Scientist: The target is a peptidoglycan-binding domain-containing protein from Bacillaceae.
Target sequence: MNGSSKTINRKEQVKSEVVKNPTITDKKGYIDNFQKWLNNNYRTELVVDGLFGAKTKKAAIKGLQTELNLQFRAKLVIDGIWGSKTKSEIRTVSRGAVGDITRIIQGMLYCLGYDPKGFDGIFGNGCYYAVRTFQGDKNLTVDGICGKNTFETLFK
Starting binder, a 63-residue minibinder: MSGFSPEEVRRALEIARELRDSFERGNPNPSPEDIERMLAVIAEDYGVDAELLLRAYREVMRE

The predicted pose of the binder on its target:
Amino acid sequence: MNGSSKTINRKEQVKSEVVKNPTITDKKGYIDNFQKWLNNNYRTELVVDGLFGAKTKKAAIKGLQTELNLQFRAKLVIDGIWGSKTKSEIRTVSRGAVGDITRIIQGMLYCLGYDPKGFDGIFGNGCYYAVRTFQGDKNLTVDGICGKNTFETLFK
Amino acid sequence: MSGFSPEEVRRALEIARELRDSFERGNPNPSPEDIERMLAVIAEDYGVDAELLLRAYREVMRE
Repeated sequence: MNGSSKTINRKEQVKSEVVKNPTITDKKGYIDNFQKWLNNNYRTELVVDGLFGAKTKKAAIKGLQTELNLQFRAKLVIDGIWGSKTKSEIRTVSRGAVGDITRIIQGMLYCLGYDPKGFDGIFGNGCYYAVRTFQGDKNLTVDGICGKNTFETLFK
Repeated sequence: MSGFSPEEVRRALEIARELRDSFERGNPNPSPEDIERMLAVIAEDYGVDAELLLRAYREVMRE
């Protein structure tokens, strides 16, 4: 197919690739990977089904709270509930960041249909442009910087 | 830095300074291996030499 039904050819292309292009790939594989990683690192006992829902979001928030406690001594209750205490402990994350908070951001972006171009915990251009697209869609400041408002919009 | 133009060196140092500032906010105790992986990704993203960026980053971290 050369011109008028381009999506068919691109869908066939997706069947042979690693799950790195969510615009033409099933994001299910990326969500599977995130769920597995959350279970392994935070003991969240998710069903690894590649479906984003309240349980996966709760697990991701538990991961974030855990990291804020470990890295910044935040003393949060690890309850998986986004509240004012969790928001107050957010640190700005932007290009050049590396670590598990960045990996959680990447996982949430995949869950929400944005492609950060990896799940490696490295905030590079892929992550930067995915955050900018997310910010634009949500009427946030489009700066590619995950501050408190961007985190709240990702997790609330 | 030997083997690179002054412009390349200036650009690598500017990038390294931005990375230092962002890095300290996002993870206060990253491993040296994480730093090297991050710098390799950023070097590819910006189209700069990875060894030059690593040397620039090390220099900036001494500031």
How does this starting design sit?

Colleague: Two binder helices and the loop between them cover a target patch centred on Arg95, Val98 and Ile122. In helix 1, Ser22 hydrogen-bonds to the backbone of the target's Arg95, and Arg25 to Ser94. In the loop, Pro28 lies against the target's Phe72 and Pro30 against Val98. In helix 2, Asp34 meets Val98, Arg37 and Val41 meet Ile122, Met38 spans Gly96, Val98 and Ile122, and Asp45 bonds to the backbone of Asn125. All of this is modelled: both the structures and the changes in binding are computed, and none has been measured.

Scientist: Does the variant with leucine 19 to lysine and serine 22 to alanine bind more or less avidly than the working design?

Colleague: Far less avidly, by prediction. Leu19 only grazes the target's Arg95 and Gly96, while Ser22 holds Arg95's backbone. The variant has no reliable modelled placement, so its new contacts can't be read. Lysine probably suits this spot poorly because it brings positive charge near Arg95.

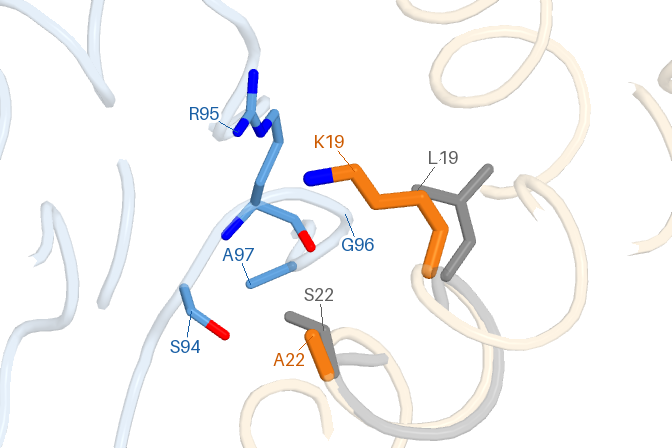
Leucine 19 to lysine and serine 22 to alanine, laid onto the earlier pose: old side chains gray, new ones orange, target Ser94, Arg95, Gly96 and Ala97 blue. These views use one predicted model apiece and draw its polar contacts as dashes; only those that persist from model to model count as bonds in the text.

Scientist: Next, phenylalanine 23 to leucine, proline 28 to serine and aspartate 45 to serine. Is that an improvement?

Colleague: No, a large predicted regression, and again the model can't place the binder with confidence. Phe23 has only a light touch on the target's Gly96, but Pro28 covers Phe72 and Asp45 bonds to Asn125's backbone. Serine is smaller and more polar than proline, so it probably covers Phe72 less well.

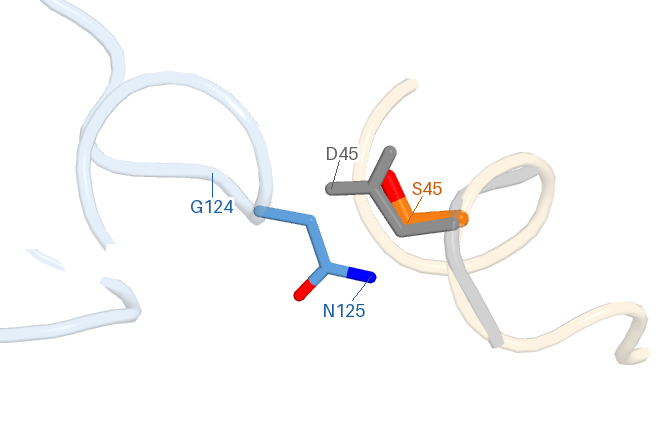
Aspartate 45 to serine, laid onto the earlier pose, with target Gly124 and Asn125.

Scientist: Rate arginine 37 to tyrosine, isoleucine 42 to leucine and tyrosine 46 to glutamate.

Colleague: Harmful, most likely, and strongly so. Arg37 rests on the target's Ile122, Ile42 brushes Arg95, Phe123 and Gly124, and Tyr46 brushes Arg95. Glutamate near Arg95 looks attractive on charge alone, yet the variant finds no dependable pose. The contacts don't say which mutation is to blame.

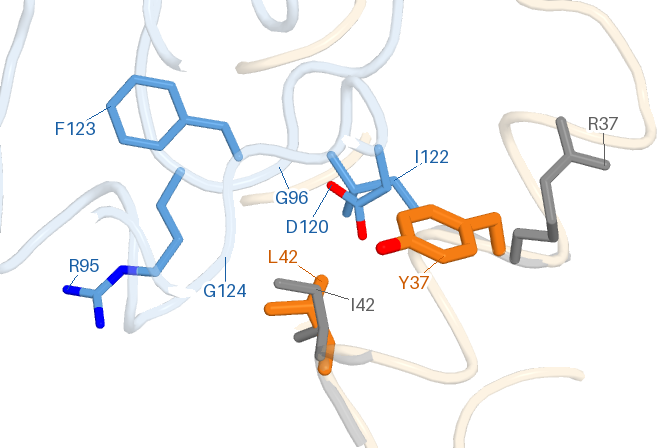
Arginine 37 to tyrosine and isoleucine 42 to leucine, laid onto the earlier pose, with target Arg95, Gly96, Asp120, Ile122, Phe123 and Gly124.

Scientist: And serine 22 to alanine with arginine 25 to glutamate: more avid or less?

Colleague: Less avid, by a plain predicted margin. This variant does have a readable pose. Ala22 merely skims the target's Ser94 and Arg95, and Glu25 skims Arg91 and Thr92, so both side-chain hydrogen bonds are gone. Alanine has no polar group with which to replace serine's bond, which is a likely part of the loss.

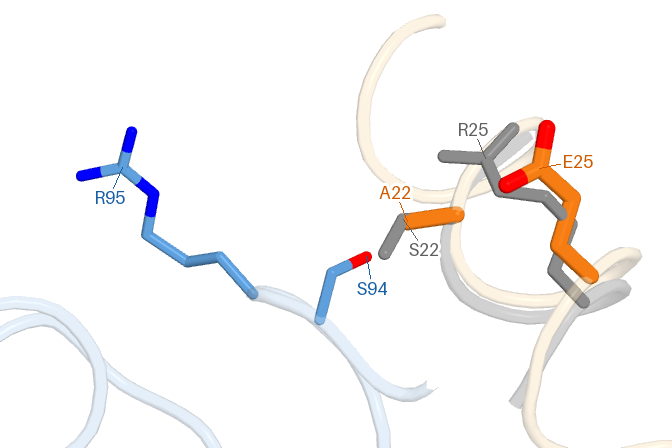
Arginine 25 to glutamate and serine 22 to alanine, the old binder laid onto the new pose, with target Ser94 and Arg95.

Scientist: Does serine 22 to asparagine, with arginine 25 to leucine and tyrosine 46 to phenylalanine, represent an improvement?

Colleague: Yes, a plain predicted improvement, so all three mutations enter the working design. Asn22 keeps the hydrogen bond to Arg95's backbone. Leu25 gives up the bond to the target's Ser94 and packs against Ala97 instead, while Phe46 presses on Arg95, which Tyr46 only grazed. Added nonpolar contact probably helps, though the three mutations can't be separated.

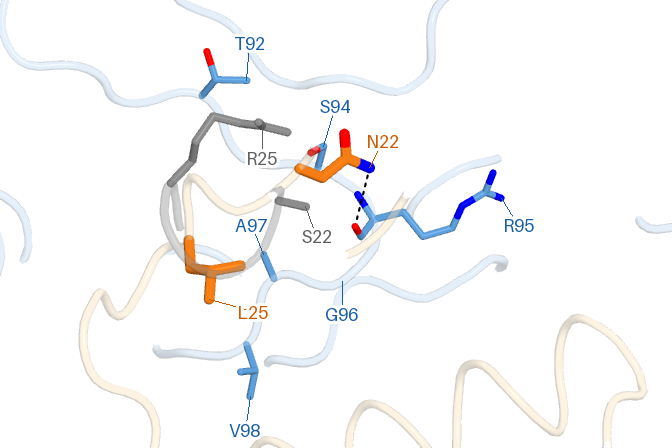
Arginine 25 to leucine and serine 22 to asparagine, with target Thr92, Ser94, Arg95, Gly96, Ala97 and Val98.

Scientist: From there, how do you rate asparagine 27 to phenylalanine, aspartate 34 to phenylalanine and methionine 38 to isoleucine?

Colleague: Harmful, most likely, by a wide margin, with no trustworthy pose. In the working design, Asn27's backbone bonds to the target's Gln71, Asp34 lies on Val98, and Met38 fills in against Gly96 and Ile122. Phenylalanine is much bulkier than asparagine or aspartate, so crowding is a plausible cause.

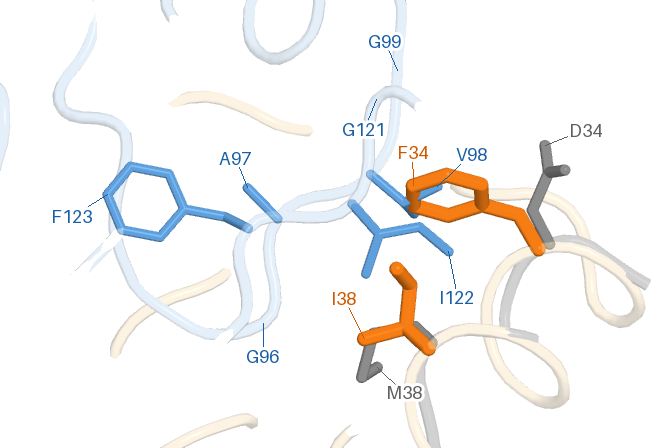
Methionine 38 to isoleucine and aspartate 34 to phenylalanine, laid onto the earlier pose, with target Gly96, Ala97, Val98, Gly99, Gly121, Ile122 and Phe123.

Scientist: Leucine 19 to arginine, proline 30 to arginine, isoleucine 42 to valine: more avid or less?

Colleague: Far less, the predictions say, and the binder's placement is lost. Leu19 sits lightly by the target's Arg95 and Gly96, Pro30 covers Val98, and Ile42 now packs on Arg95. Arginine at 30 would set a charge against nonpolar Val98, a likely mismatch.

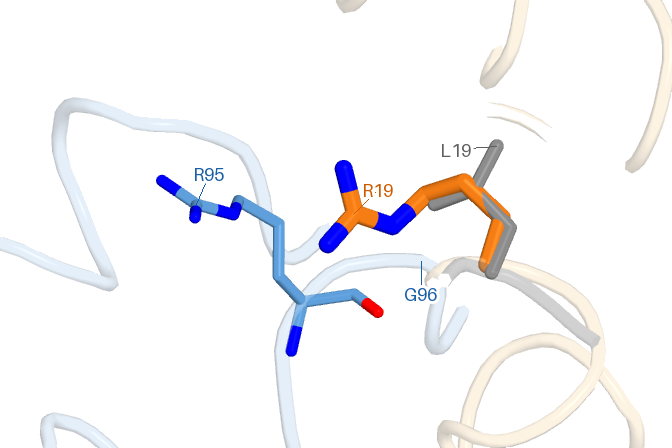
Leucine 19 to arginine, laid onto the earlier pose, with target Arg95 and Gly96.

Scientist: Is there an improvement from asparagine 22 to glutamine, arginine 37 to methionine and aspartate 45 to glutamate?

Colleague: No, a large predicted regression without a convincing pose. Asn22 and Asp45 hold the backbones of the target's Arg95 and Asn125, and Arg37 lies on Ile122. Glutamine and glutamate keep the chemistry but are each one carbon longer, which may upset a close fit.

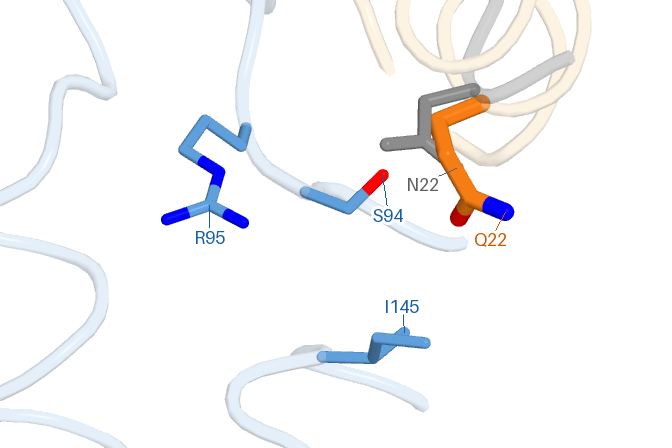
Asparagine 22 to glutamine, laid onto the earlier pose, with target Ser94, Arg95 and Ile145.

Scientist: Rate leucine 19 to tyrosine, glycine 26 to valine and valine 41 to leucine.

Colleague: Harmful, most likely, and severely. Leu19 is a marginal contact, Gly26's backbone bonds to the target's Gln71, and Val41 packs on Ile122; the variant yields no pose to compare. Valine puts a bulky side chain where glycine has none, which may disturb that backbone contact.

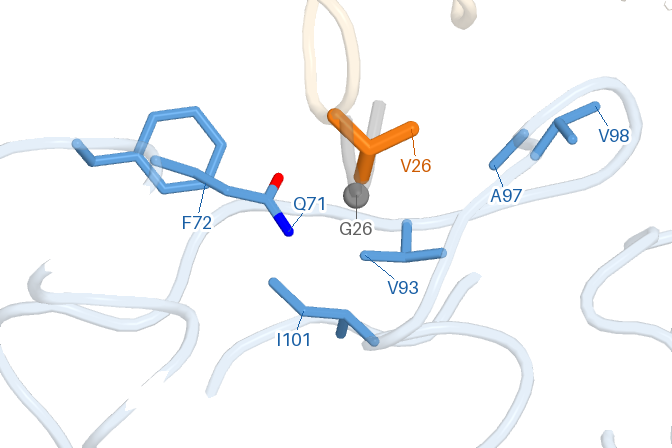
Glycine 26 to valine, with target Gln71, Phe72, Val93, Ala97, Val98 and Ile101.

Scientist: Leucine 25 to tyrosine with proline 30 to valine: does it bind more or less avidly?

Colleague: Less avidly, by a plain predicted margin. Val30 still packs on the target's Val98, but Tyr25 leaves Ala97 and just reaches Arg91, and the whole pose shifts. Tyrosine is probably too large for the place leucine takes beside small Ala97.

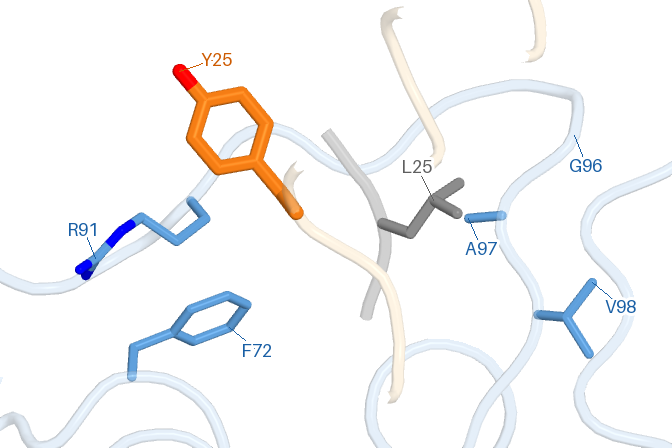
Leucine 25 to tyrosine, with target Phe72, Arg91, Gly96, Ala97 and Val98.

Scientist: Do glycine 26 to alanine and aspartate 45 to glutamate improve binding?

Colleague: No, a plain regression is predicted. Glu45 keeps both the hydrogen bond and the packing at the target's Asn125. Ala26, however, loses the backbone bond to Gln71, and as the pose shifts, Pro30 comes off Val98 and Phe46 off Arg95. Even alanine's small side chain may be too much at 26, though the two mutations came together.

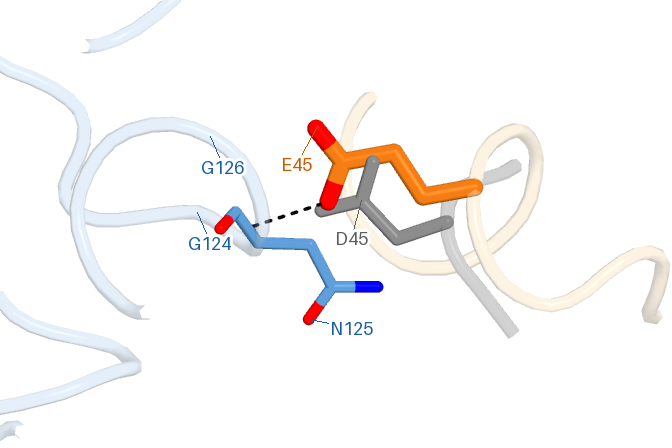
Aspartate 45 to glutamate, with target Gly124, Asn125 and Gly126.

Scientist: Then asparagine 22 to serine, leucine 25 to arginine and aspartate 45 to leucine. How do they rate?

Colleague: Harmful, most likely, by a wide margin, with no settled pose. The first two restore starting residues, putting Leu25's packing on the target's Ala97 at risk. The third replaces Asp45, and leucine's nonpolar side chain can't hydrogen-bond to Asn125's backbone, a probable part of the cost.

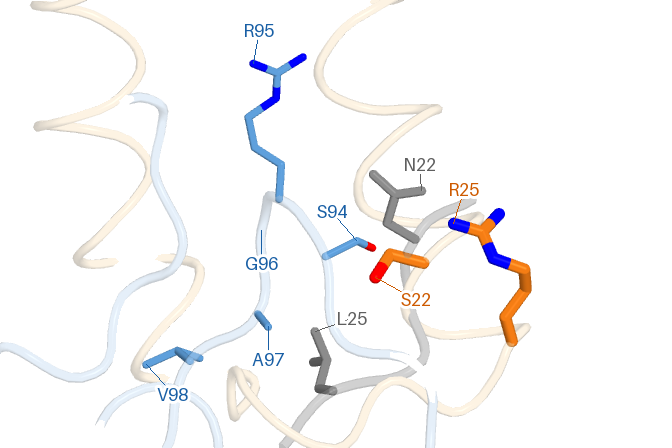
Leucine 25 to arginine and asparagine 22 to serine, laid onto the earlier pose, with target Ser94, Arg95, Gly96, Ala97 and Val98.

Scientist: Glutamate 24 to isoleucine with leucine 25 to methionine: more avid or less?

Colleague: More avid, by a large predicted margin, and both mutations join the working design. Their own contacts don't explain it: Ile24 has no steady partner, and Met25 swaps packing on the target's Ala97 for a faint touch on Thr92. But the pose shifts. Asn27 now packs on Ser94 and hydrogen-bonds to the backbones of Ser94 and Arg95, while Pro28 gives up Gln71 and Phe72. The new Asn27 contacts may contribute.

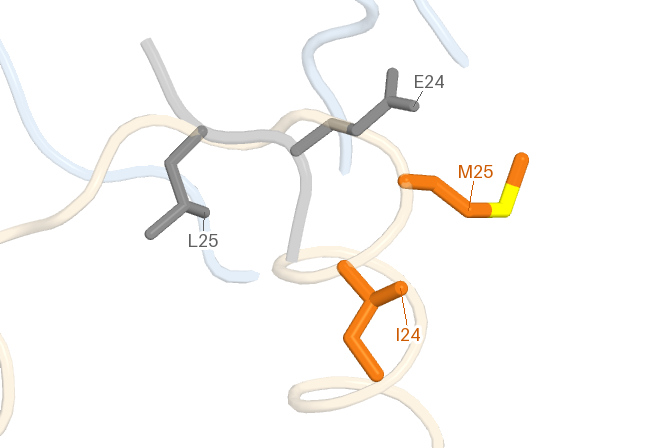
Leucine 25 to methionine and glutamate 24 to isoleucine, the old binder laid onto the new pose; no target residue is close enough to be drawn.

Scientist: Does glutamate 18 to tryptophan, with asparagine 22 to valine and phenylalanine 46 to aspartate, improve on that?

Colleague: No, a large predicted regression. Glu18's salt bridge with the target's Arg95 becomes packing by Trp18, and Asp46 forms a salt bridge there in place of Phe46's packing on Arg95 and Asn125. Val22 packs on Gly96 but, being nonpolar, can't replace Asn22's hydrogen bond. Asn27 also loses its contacts with Ser94 and Arg95, though Pro28 regains Phe72.

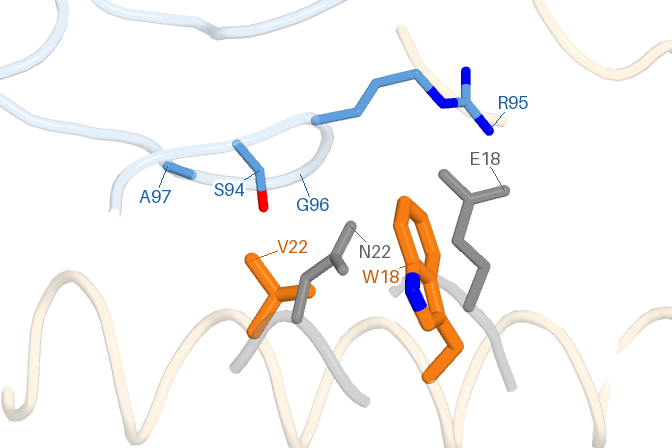
Asparagine 22 to valine and glutamate 18 to tryptophan, with target Ser94, Arg95, Gly96 and Ala97.

Scientist: Rate glutamate 18 to tyrosine, asparagine 22 to aspartate and proline 28 to phenylalanine.

Colleague: Harmful, most likely, and strongly, with the binder's position unresolved. Glu18 and Asn22 both hold the target's Arg95, while Pro28 has only loose contacts around Phe72 and Val98. Tyrosine lacks the negative charge that pairs with Arg95, one likely cost among three mutations.

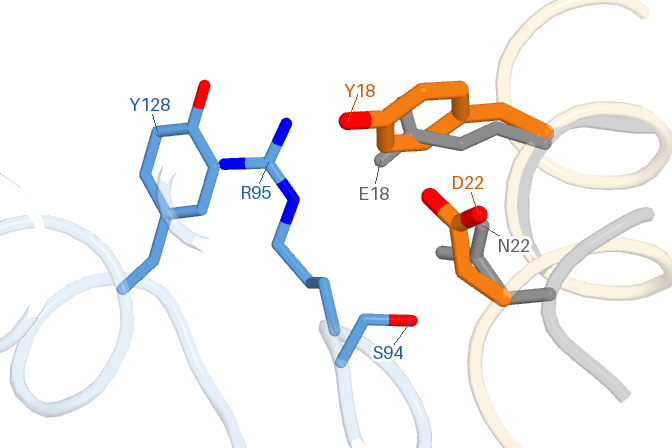
Asparagine 22 to aspartate and glutamate 18 to tyrosine, laid onto the earlier pose, with target Ser94, Arg95 and Tyr128.

Scientist: And glutamate 18 to alanine, asparagine 22 to glutamine, aspartate 45 to threonine?

Colleague: Far less avid than the working design, by prediction, and no pose can be relied on. All three replaced residues make polar contacts, Glu18 and Asn22 with the target's Arg95 and Asp45 with Asn125. Alanine is small and uncharged, so it can't supply the salt bridge.

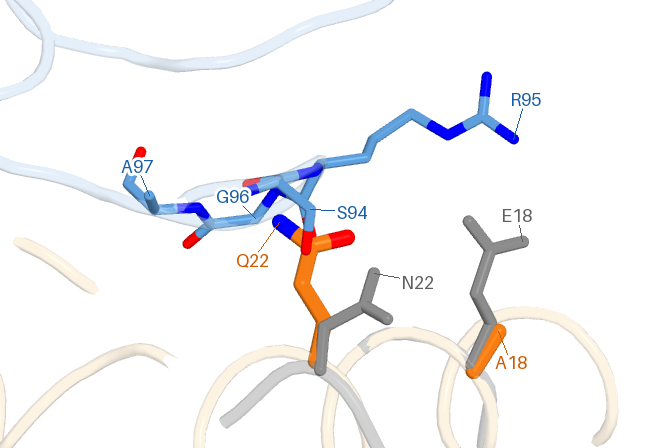
Asparagine 22 to glutamine and glutamate 18 to alanine, laid onto the earlier pose, with target Ser94, Arg95, Gly96 and Ala97.

Scientist: Which design finishes as the overall best?

Colleague: The one with isoleucine 24 and methionine 25, which also carries asparagine 22 and phenylalanine 46. It is predicted to bind far better than the start.
Final sequence: MSGFSPEEVRRALEIARELRDNFIMGNPNPSPEDIERMLAVIAEDFGVDAELLLRAYREVMRE

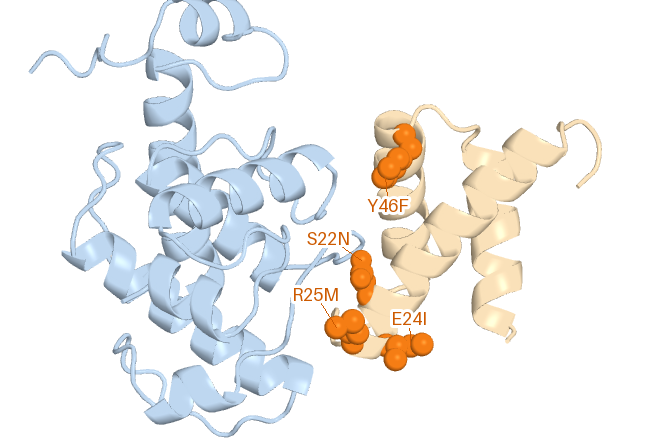
The whole final complex, target pale blue and binder pale orange, with side chains that differ from the start as orange spheres.

Scientist: So what does this target want from a binder?

Colleague: The predictions favor polar anchors around a nonpolar core. Glu18 offers negative charge to the target's Arg95, Asn22 and Asn27 bond to backbone there, and Asp45 does so at Asn125. No replacement tried at 18 or 45 came out ahead, and at 22 only serine to asparagine did, always alongside other mutations. Glutamate at 45 even kept its contacts in one losing variant.

Between the anchors, keep Pro30, Met38, Val41 and Ile42 against Val98, Ile122 and Arg95, with Arg37 also resting on Ile122. At 46, an aromatic side chain looks better than an acidic one, despite the nearby arginine. Position 25 favors a flexible nonpolar side chain: leucine and methionine appear in the gains, glutamate and tyrosine in losses. Why isoleucine 24 and methionine 25 help so much remains unclear.

Avoid positive charge at 19, side chains on Gly26, and bulk at 27 or 34. Those cautions are tentative, since every variant combined mutations.